# Reshaping a minibinder against a McrBC restriction system component

The binder covers an exposed strand of the target and a largely hydrophobic surface formed by neighbouring helices and loops. The target is a component of the McrBC 5-methylcytosine restriction system from Pseudomonadota.

Target sequence: MGSATESPRCFWRSCCAPNHDARAGQGISLLFAMNDLFEAYIAALARKALRGSNLTIHSQGGLRYCLMEEGDGGRQRFQTTPDILIKQNGRIQMVIDTKWKLIGRNPEDKKRGVSQSDVYQMMAYARLYQCPEVMLLYPHHVGLGADALDAGYGILGGDERLTIASVRLDLVEAEVAQRLSWLISKYIPTLHGEMV

Starting binder, 87 residues: MEEGEVMLNFFPYTDKEGNERVLVILITKDETIKVILGDEGEKFDKEVKIKESVDREKAEKFLKNITPEKVINFLGSLLEGKEINLD

Predicted complex (target, then binder):
Amino acid sequence: MGSATESPRCFWRSCCAPNHDARAGQGISLLFAMNDLFEAYIAALARKALRGSNLTIHSQGGLRYCLMEEGDGGRQRFQTTPDILIKQNGRIQMVIDTKWKLIGRNPEDKKRGVSQSDVYQMMAYARLYQCPEVMLLYPHHVGLGADALDAGYGILGGDERLTIASVRLDLVEAEVAQRLSWLISKYIPTLHGEMV
Amino acid sequence: MEEGEVMLNFFPYTDKEGNERVLVILITKDETIKVILGDEGEKFDKEVKIKESVDREKAEKFLKNITPEKVINFLGSLLEGKEINLD
């Protein structure tokens, strides 16, 4: 019941070093590892949002390797750990990576301020996990406009899709969870009523 | 300070009129400094103008009851351009 149900508290404690001498500075300094905190927050709310559905969420899973050594017993190297895997009927349908970065700050930038390394990572996940949908999820901010971002791209050289999305973080947990449920359900191709 | 890390600094002080205030400083990598609150800029912000101020009692309550969710909501509100709300 207690602290064991709040996994982000482990990150908060390890990344927070309060000012030990408040008399000297009269202040308190808190340092947050926001990449880890954001990932944990999204994973927890996505798990809550999908409870009772036919979708399951797996955080820090997958664990597939990128490469296999030649001529050395086939030892595998360069293991990956996608932030979030969404499964339906045992099949990986979506990989989500969360990124604590401010994108879209320049409206003239057709790349939306998304780094190529983030895109390359998601292309690699789509291939490695044989996953039709991959998503980069960023914090929303007023510079992206009034509506949260939801931009889809086809991955060249394959049939996978990359979605670049944002989520508002000033909302109550239920609203964030609803946003996550909508994003996930929208892009999984086996919607109810569409099955053949 | 590493990429993706955010530092929140809360500095209680007393202004020239005797009011108890709290200066909140948000620091990110690459030294993007956002002074959320400032009073006349006497000690902390030779380069920063006065911003918003918050009630010291609210700031102390926020720190006493801090949780990861409150940090995310606080930063989320700043990302949306909202006024500081420590409730």
């Amino acid at each position: 019941m207690g602290s064991a149900t709040e996994s982000p508290r482990c990150f908060w404690r390890s990344c927070c070093a309060p000012n030990h001498d408040a008399r000297a500075g009269q202040g308190i300094s808190l340092l947050f590892a926001m990449n880890d905190l954001f990932e944990a927050y999204i994973a927890a709310l996505a798990r809550k949002a999908l409870r009772g559905s036919n979708l399951t969420i797996h955080s820090q899973g997958g664990l597939r390797y990128c490469l296999m050594e030649e001529g050395d017993g086939g030892r595998q190297r360069f293991q990956t750990t996608p932030d979030i895997l969404i499964k339906q009927n045992g099949r990986i349908q979506m990989v989500i990576d969360t990124k604590w970065k401010l994108i879209g700050r320049n409206p003239e930038d057709k790349k939306r301020g998304v780094s190529q390394s983030d895109v390359y990572q998601m292309m690699a996940y789509a291939r490695l996990y044989q996953c039709p949908e991959v998503m980069l999820l960023y914090p929303h901010h007023v510079g992206l406009g009034a509506d949260a971002l939801d931009a889809g791209y086809g991955i060249l050289g394959g049939d996978e899709r990359l979605t670049i999305a944002s989520v508002r973080l000033d909302l109550v947990e239920a609203e964030v969870a609803q946003r996550l449920s909508w994003l996930i359900s929208k892009y999984i191709p086996t919607l109810h009523g569409e099955m053949v | 300070m590493e990429e993706g890390e955010v530092m929140l600094n809360f500095f209680p002080y007393t202004d020239k009129e005797g009011n108890e205030r709290v200066l909140v400083i948000l620091i990110t990598k690459d030294e993007t400094i956002k002074v959320i609150l400032g009073d006349e800029g006497e000690k902390f912000d030779k380069e920063v103008k006065i911003k918003e101020s918050v009630d010291r009692e609210k700031a102390e309550k926020f720190l006493k009851n801090i949780t990861p969710e409150k940090v995310i909501n606080f930063l989320g509100s700043l990302l949306e351009g909202k006024e500081i709300n420590l409730d």

At the outset, the binder's first strand forms backbone hydrogen bonds with target Ile28, Leu30 and Phe32, while its third helix rests against target Leu37 and Tyr41. All structures and binding outcomes here are computed predictions, not measurements. Each mutant is made from the running best, initially the starting binder, and compared with it.

## Ile36→Val

Q: What does Ile36→Val do in the binder's first helix?

A: Predicted binding is stronger. Isoleucine has no stable partner, whereas valine grazes target Leu102, and neighbouring binder Val35 gains contact with target Arg105. Losing one carbon may let the helix settle more comfortably. This mutant becomes the running best.

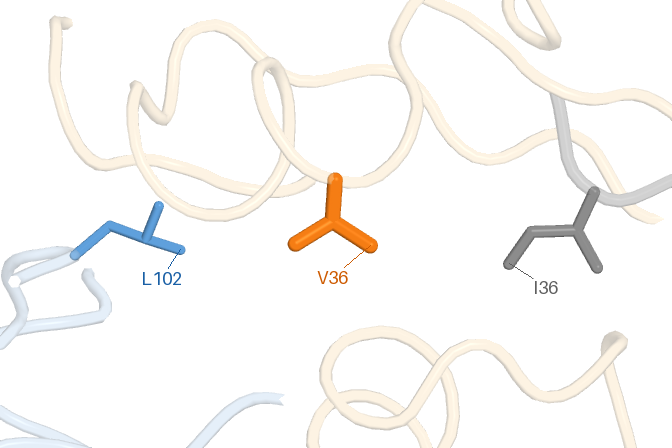
Ile36→Val beside target Leu102, with the old side chain gray, the new one orange and target residues blue. Each close-up shows one of several predicted models, with close polar atoms joined by dashes; the discussion ignores those that don't recur across predictions.

## Leu63→Met/Glu69→Lys

Q: How does Leu63→Met/Glu69→Lys, in the second and third helices, fare?

A: The modelled interface deteriorates, and neither swap is kept. Lys69 turns a like-charge encounter with target Glu173 into a salt bridge but gives up contact with target Tyr41. Met63 leans on target Ile28, where leucine brushes both Ile28 and Leu30. The lost packing may outweigh the new charge pair, though the swaps cannot be judged separately.

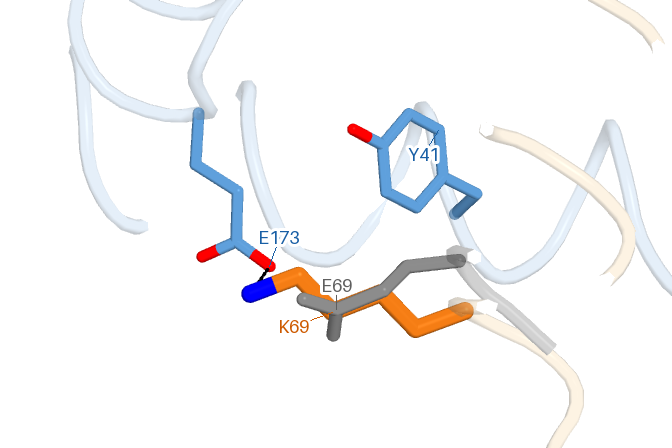
Glu69→Lys with target Tyr41 and Glu173.

## Val35→Lys/Asp39→Ile

Q: What follows from Val35→Lys/Asp39→Ile, in the first helix and the loop after it?

A: Predicted binding is much stronger, giving a new running best. Lys35 keeps contact with target Leu102 but leaves Arg105, and position 39 has no steady partner before or after. The binder shifts, bringing its Val36 against target Pro139 and Leu169 and its Pro68 against target Ala40, while some other contacts lapse. This reseating may explain the gain, but neither swap can be credited alone.

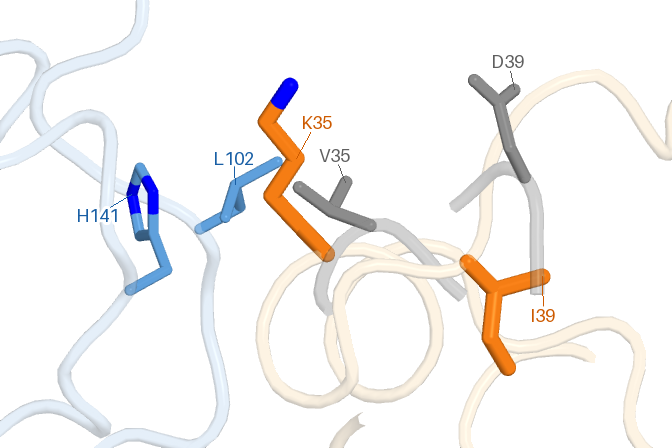
Val35→Lys/Asp39→Ile with target Leu102 and His141.

## Asp30→Val

Q: What happens with Asp30→Val, in the loop before the first helix?

A: The swap is predicted to be very harmful and is dropped. Aspartate forms a hydrogen bond with target Trp100, while valine makes no lasting contact. That bond, which a nonpolar side chain cannot supply, probably anchors the loop.

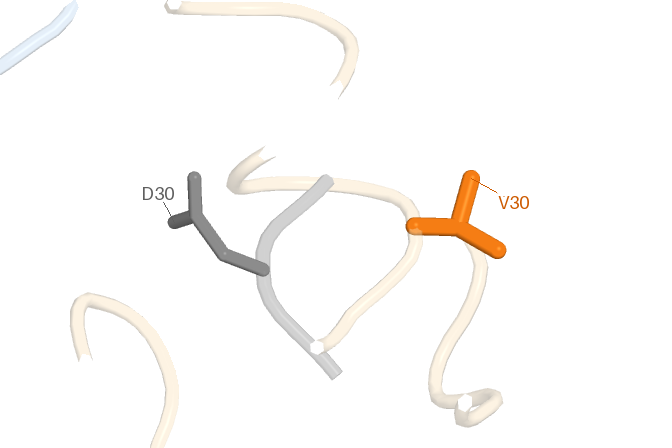
Asp30→Val, with no target residue near enough to draw.

## Leu63→Trp

Q: How does the second helix respond to Leu63→Trp?

A: By the model, this mutant is far less likely to bind, so leucine stays. Tryptophan meets target Ile28 instead of Leu30, and the binder moves. Despite some new contacts, binder Thr32 loses target Trp100 and binder Val36 loses target Pro139. The bulky ring seems to push the binder away from a more favorable position.

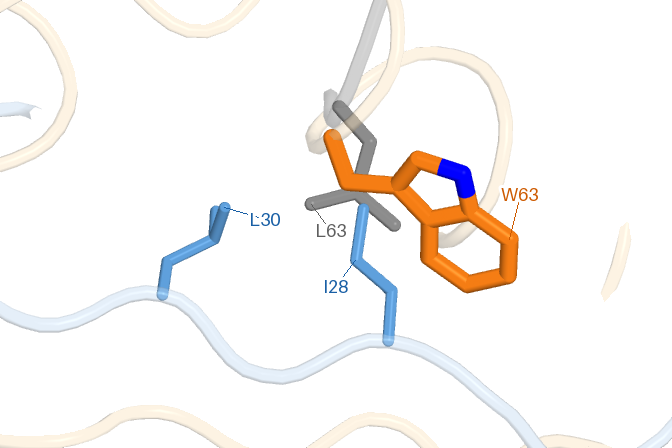
Leu63→Trp with target Ile28 and Leu30.

## Phe11→Trp/Lys35→Gln

Q: What comes of Phe11→Trp/Lys35→Gln, in the first strand and first helix?

A: The pair is predicted to diminish binding and is set aside. Trp11 reaches beyond target Gly27 to Cys15 and Pro18, while Gln35 trades target Leu102 for Arg105. As the binder shifts, its Val36 leaves target Pro139 and Leu169. The larger ring's extra reach may not repay that loss.

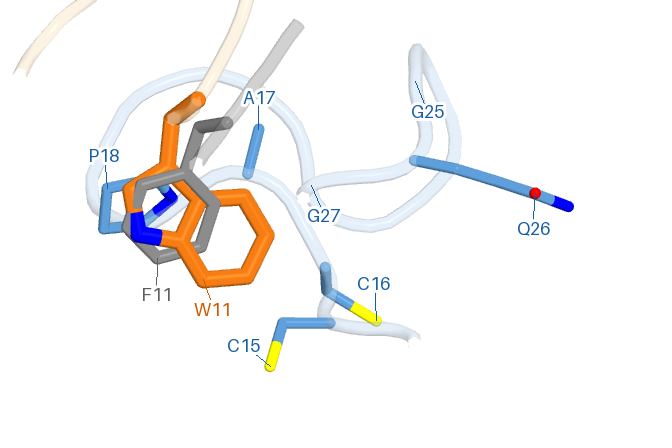
Phe11→Trp with nearby target residues, including Cys15, Pro18 and Gly27.

## Met7→Arg/Glu80→Arg

Q: What is the effect of Met7→Arg/Glu80→Arg, in the first strand and third helix?

A: The modelled interface improves, and both swaps join the running best. Arg7 preserves methionine's contact with target Leu31 and adds a hydrogen bond to Ser29, as suits a long side chain with a polar tip. Arg80 skims target Asp170, where glutamate has no steady contact, and binder Glu40 now meets target Val142. Either arginine could be responsible.

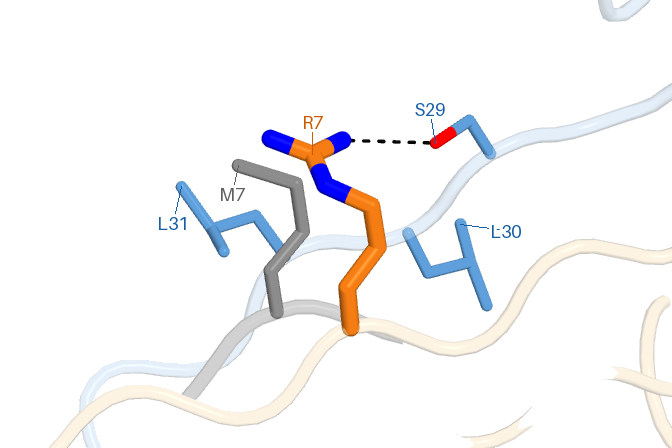
Met7→Arg with target Ser29, Leu30 and Leu31.

## Thr32→Leu/Ile33→Met

Q: How does Thr32→Leu/Ile33→Met play out in the first helix?

A: Predicted binding is weaker, so the running best stands. Leu32 retains target Trp100, Lys101 and Leu102 and adds Pro139. Met33, like isoleucine, touches target Met34 and Trp100. These contacts do not explain the decline.

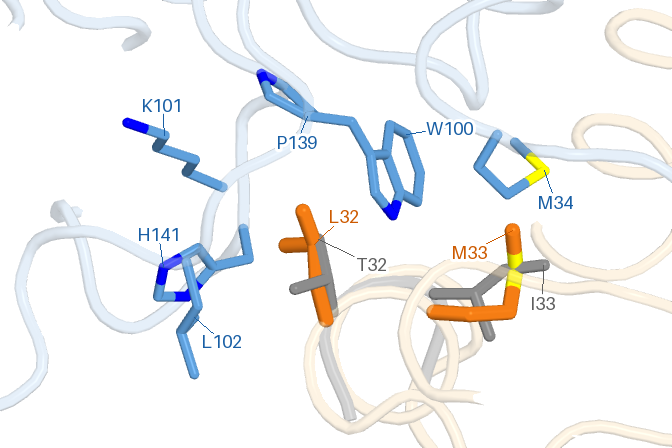
Thr32→Leu/Ile33→Met with target Met34, Trp100, Lys101, Leu102, Pro139 and His141.

## Glu5→Leu/Phe10→Ile

Q: What does Glu5→Leu/Phe10→Ile do to the first strand's pairing with the target?

A: The modelled interface deteriorates sharply, and the mutant is discarded. Leu5 adds target Ala33 to the existing Leu31 contact. Ile10 keeps the backbone hydrogen bond to target Ile28 but loses phenylalanine's hold on Trp12 and Leu30. The missing ring is a plausible cause, although that swap is not tested alone.

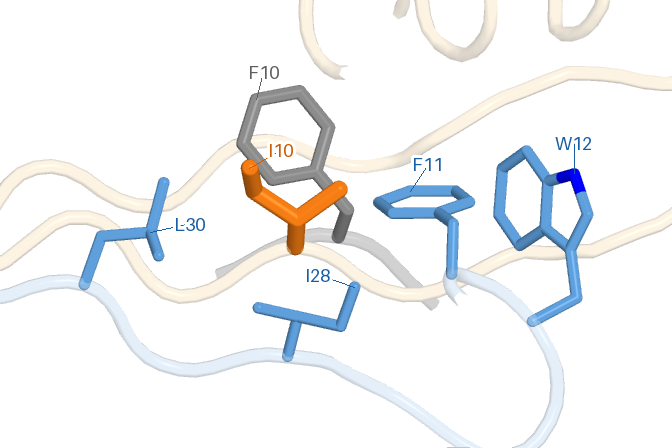
Phe10→Ile with target Phe11, Trp12, Ile28 and Leu30.

## Tyr13→Met/Leu75→Phe

Q: Where does Tyr13→Met/Leu75→Phe, in the first strand and third helix, lead?

A: Predicted binding is about the same, and the pair is not carried forward. Neither residue at position 13 engages the target steadily. Phe75 nestles against target Phe32, Met34 and Leu37, whereas leucine only brushes the latter two. Added contact evidently does not guarantee a predicted gain.

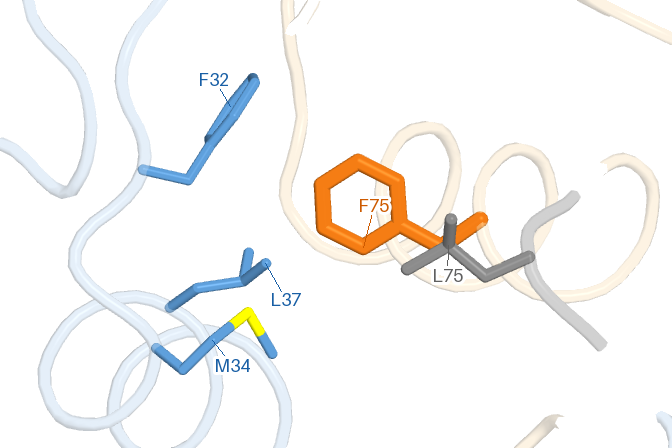
Leu75→Phe with target Phe32, Met34 and Leu37.

## Val36→Gly

Q: What happens to the design with Val36→Gly in the first helix?

A: It is less likely to bind, by the model, and valine is retained. Valine sits against target Trp100, Pro139 and Leu169, while glycine scarcely reaches His140 and Leu169. Removing the side chain probably leaves this hydrophobic patch unfilled and may loosen the helix.

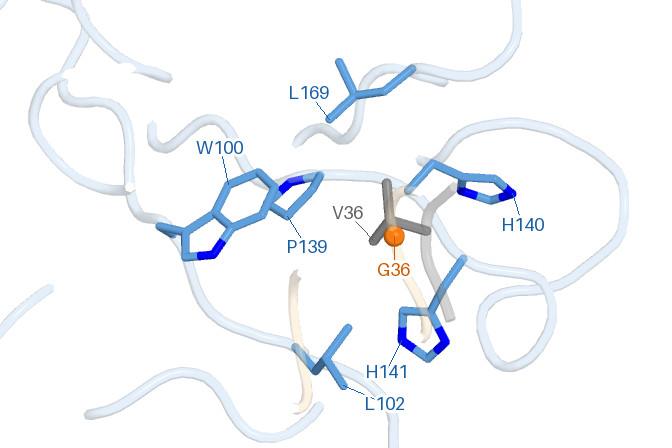
Val36→Gly among target residues including Trp100, Pro139, His140 and Leu169.

## Arg7→Met/Arg56→Lys

Q: How does Arg7→Met/Arg56→Lys, in the first strand and second helix, turn out?

A: Predicted binding is much weaker, so both arginines remain. Met7 still touches target Leu31 but loses the hydrogen bond to Ser29, and Lys56 gives up a faint contact with target Trp12. This fits a useful role for Arg7, though the second swap may share the blame.

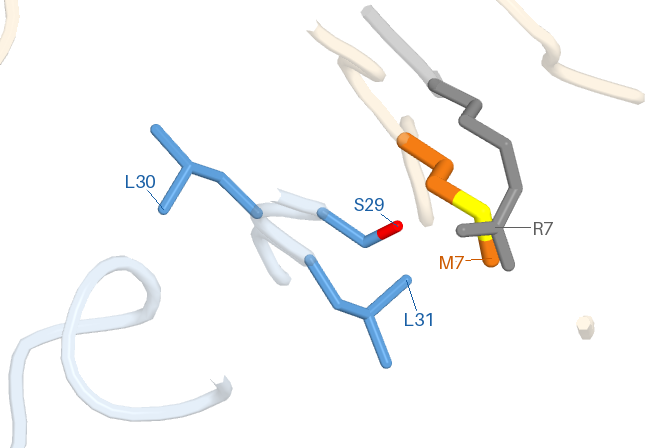
Arg7→Met with target Ser29, Leu30 and Leu31.

## Val36→Arg

Q: What does Val36→Arg bring to the first helix?

A: It is predicted to diminish binding greatly and is not adopted. Arginine forms a salt bridge with target Asp170 but abandons Trp100, Pro139 and Leu169. A charge pair appears a poor substitute for compact nonpolar packing here.

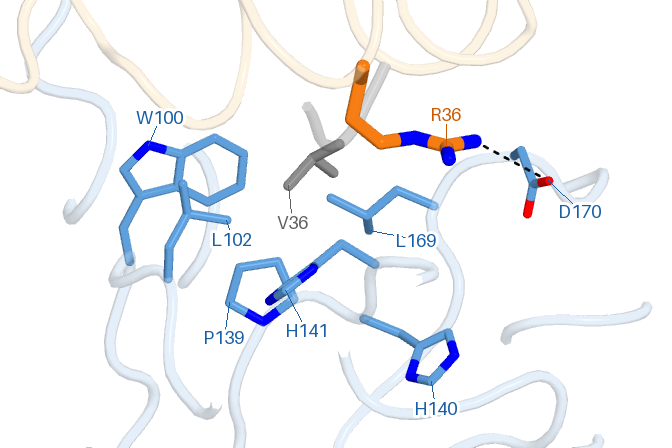
Val36→Arg among target residues including Trp100, Pro139, Leu169 and Asp170.

## Glu31→Phe

Q: What results from Glu31→Phe, at the start of the first helix?

A: The mutant is far less likely to bind, by the model, and is rejected. Glutamate only grazes target Leu102, and with phenylalanine the binder cannot be placed reliably on the target. So light an original contact does not explain so large an effect.

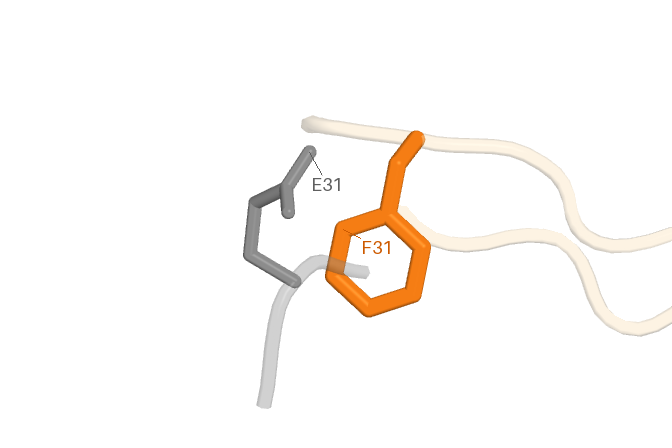
Glu31→Phe laid onto the earlier design's pose, with no target residue near enough to draw.

## Pro12→Lys/Thr14→Lys

Q: How does the first strand take Pro12→Lys/Thr14→Lys?

A: The pair is predicted to be harmful and is left out. Proline rests against target Trp12 and Gln26, while Lys12 keeps only a slight touch on Gln26. Position 14 has no regular partner either way. Losing the fit between proline's ring and tryptophan may account for the decline.

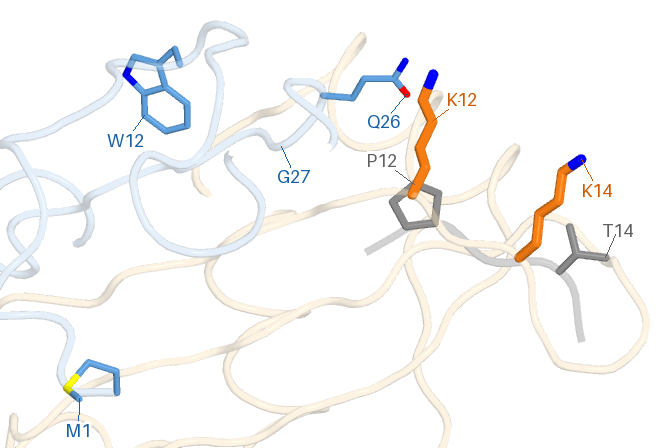
Pro12→Lys/Thr14→Lys with target Met1, Trp12, Gln26 and Gly27.

## What this target wants from a binder

The overall best carries Met7→Arg/Val35→Lys/Ile36→Val/Asp39→Ile/Glu80→Arg. Its interface is confidently modelled, and its predicted binding is far stronger than the starting binder's.

Final sequence: MEEGEVRLNFFPYTDKEGNERVLVILITKDETIKKVLGIEGEKFDKEVKIKESVDREKAEKFLKNITPEKVINFLGSLLRGKEINLD

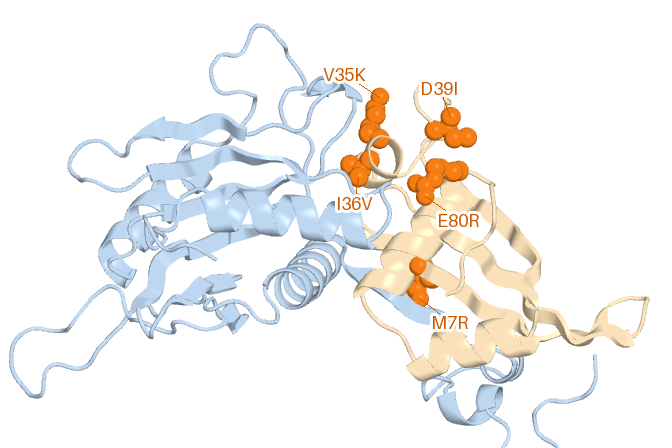
The whole final complex, with the target pale blue, the binder pale orange and the side chains that differ from the start as orange spheres.

The predictions favor a binder strand paired with the target's backbone from Ile28 to Met34. Along it, they favor a long hydrogen-bonding side chain at binder position 7 for target Ser29, and the rings of binder Phe10 and Pro12 against target Trp12, though this evidence comes from paired swaps.

Single swaps give firmer guidance. Binder position 36 does best with a compact hydrophobic side chain against target Trp100, Pro139 and Leu169, with valine preferred to isoleucine, glycine and arginine. The model also favors binder Asp30 for its hydrogen bond to target Trp100, along with glutamate at 31 and leucine at 63. In the third helix, nonpolar Pro68, Val71 and Ile72 cover the surface around target Leu37 and Tyr41, and binder Glu69 pairs with target Lys48.

The predictions argue against bulky aromatics at binder positions 31 and 63, and against trading hydrophobic packing for a salt bridge.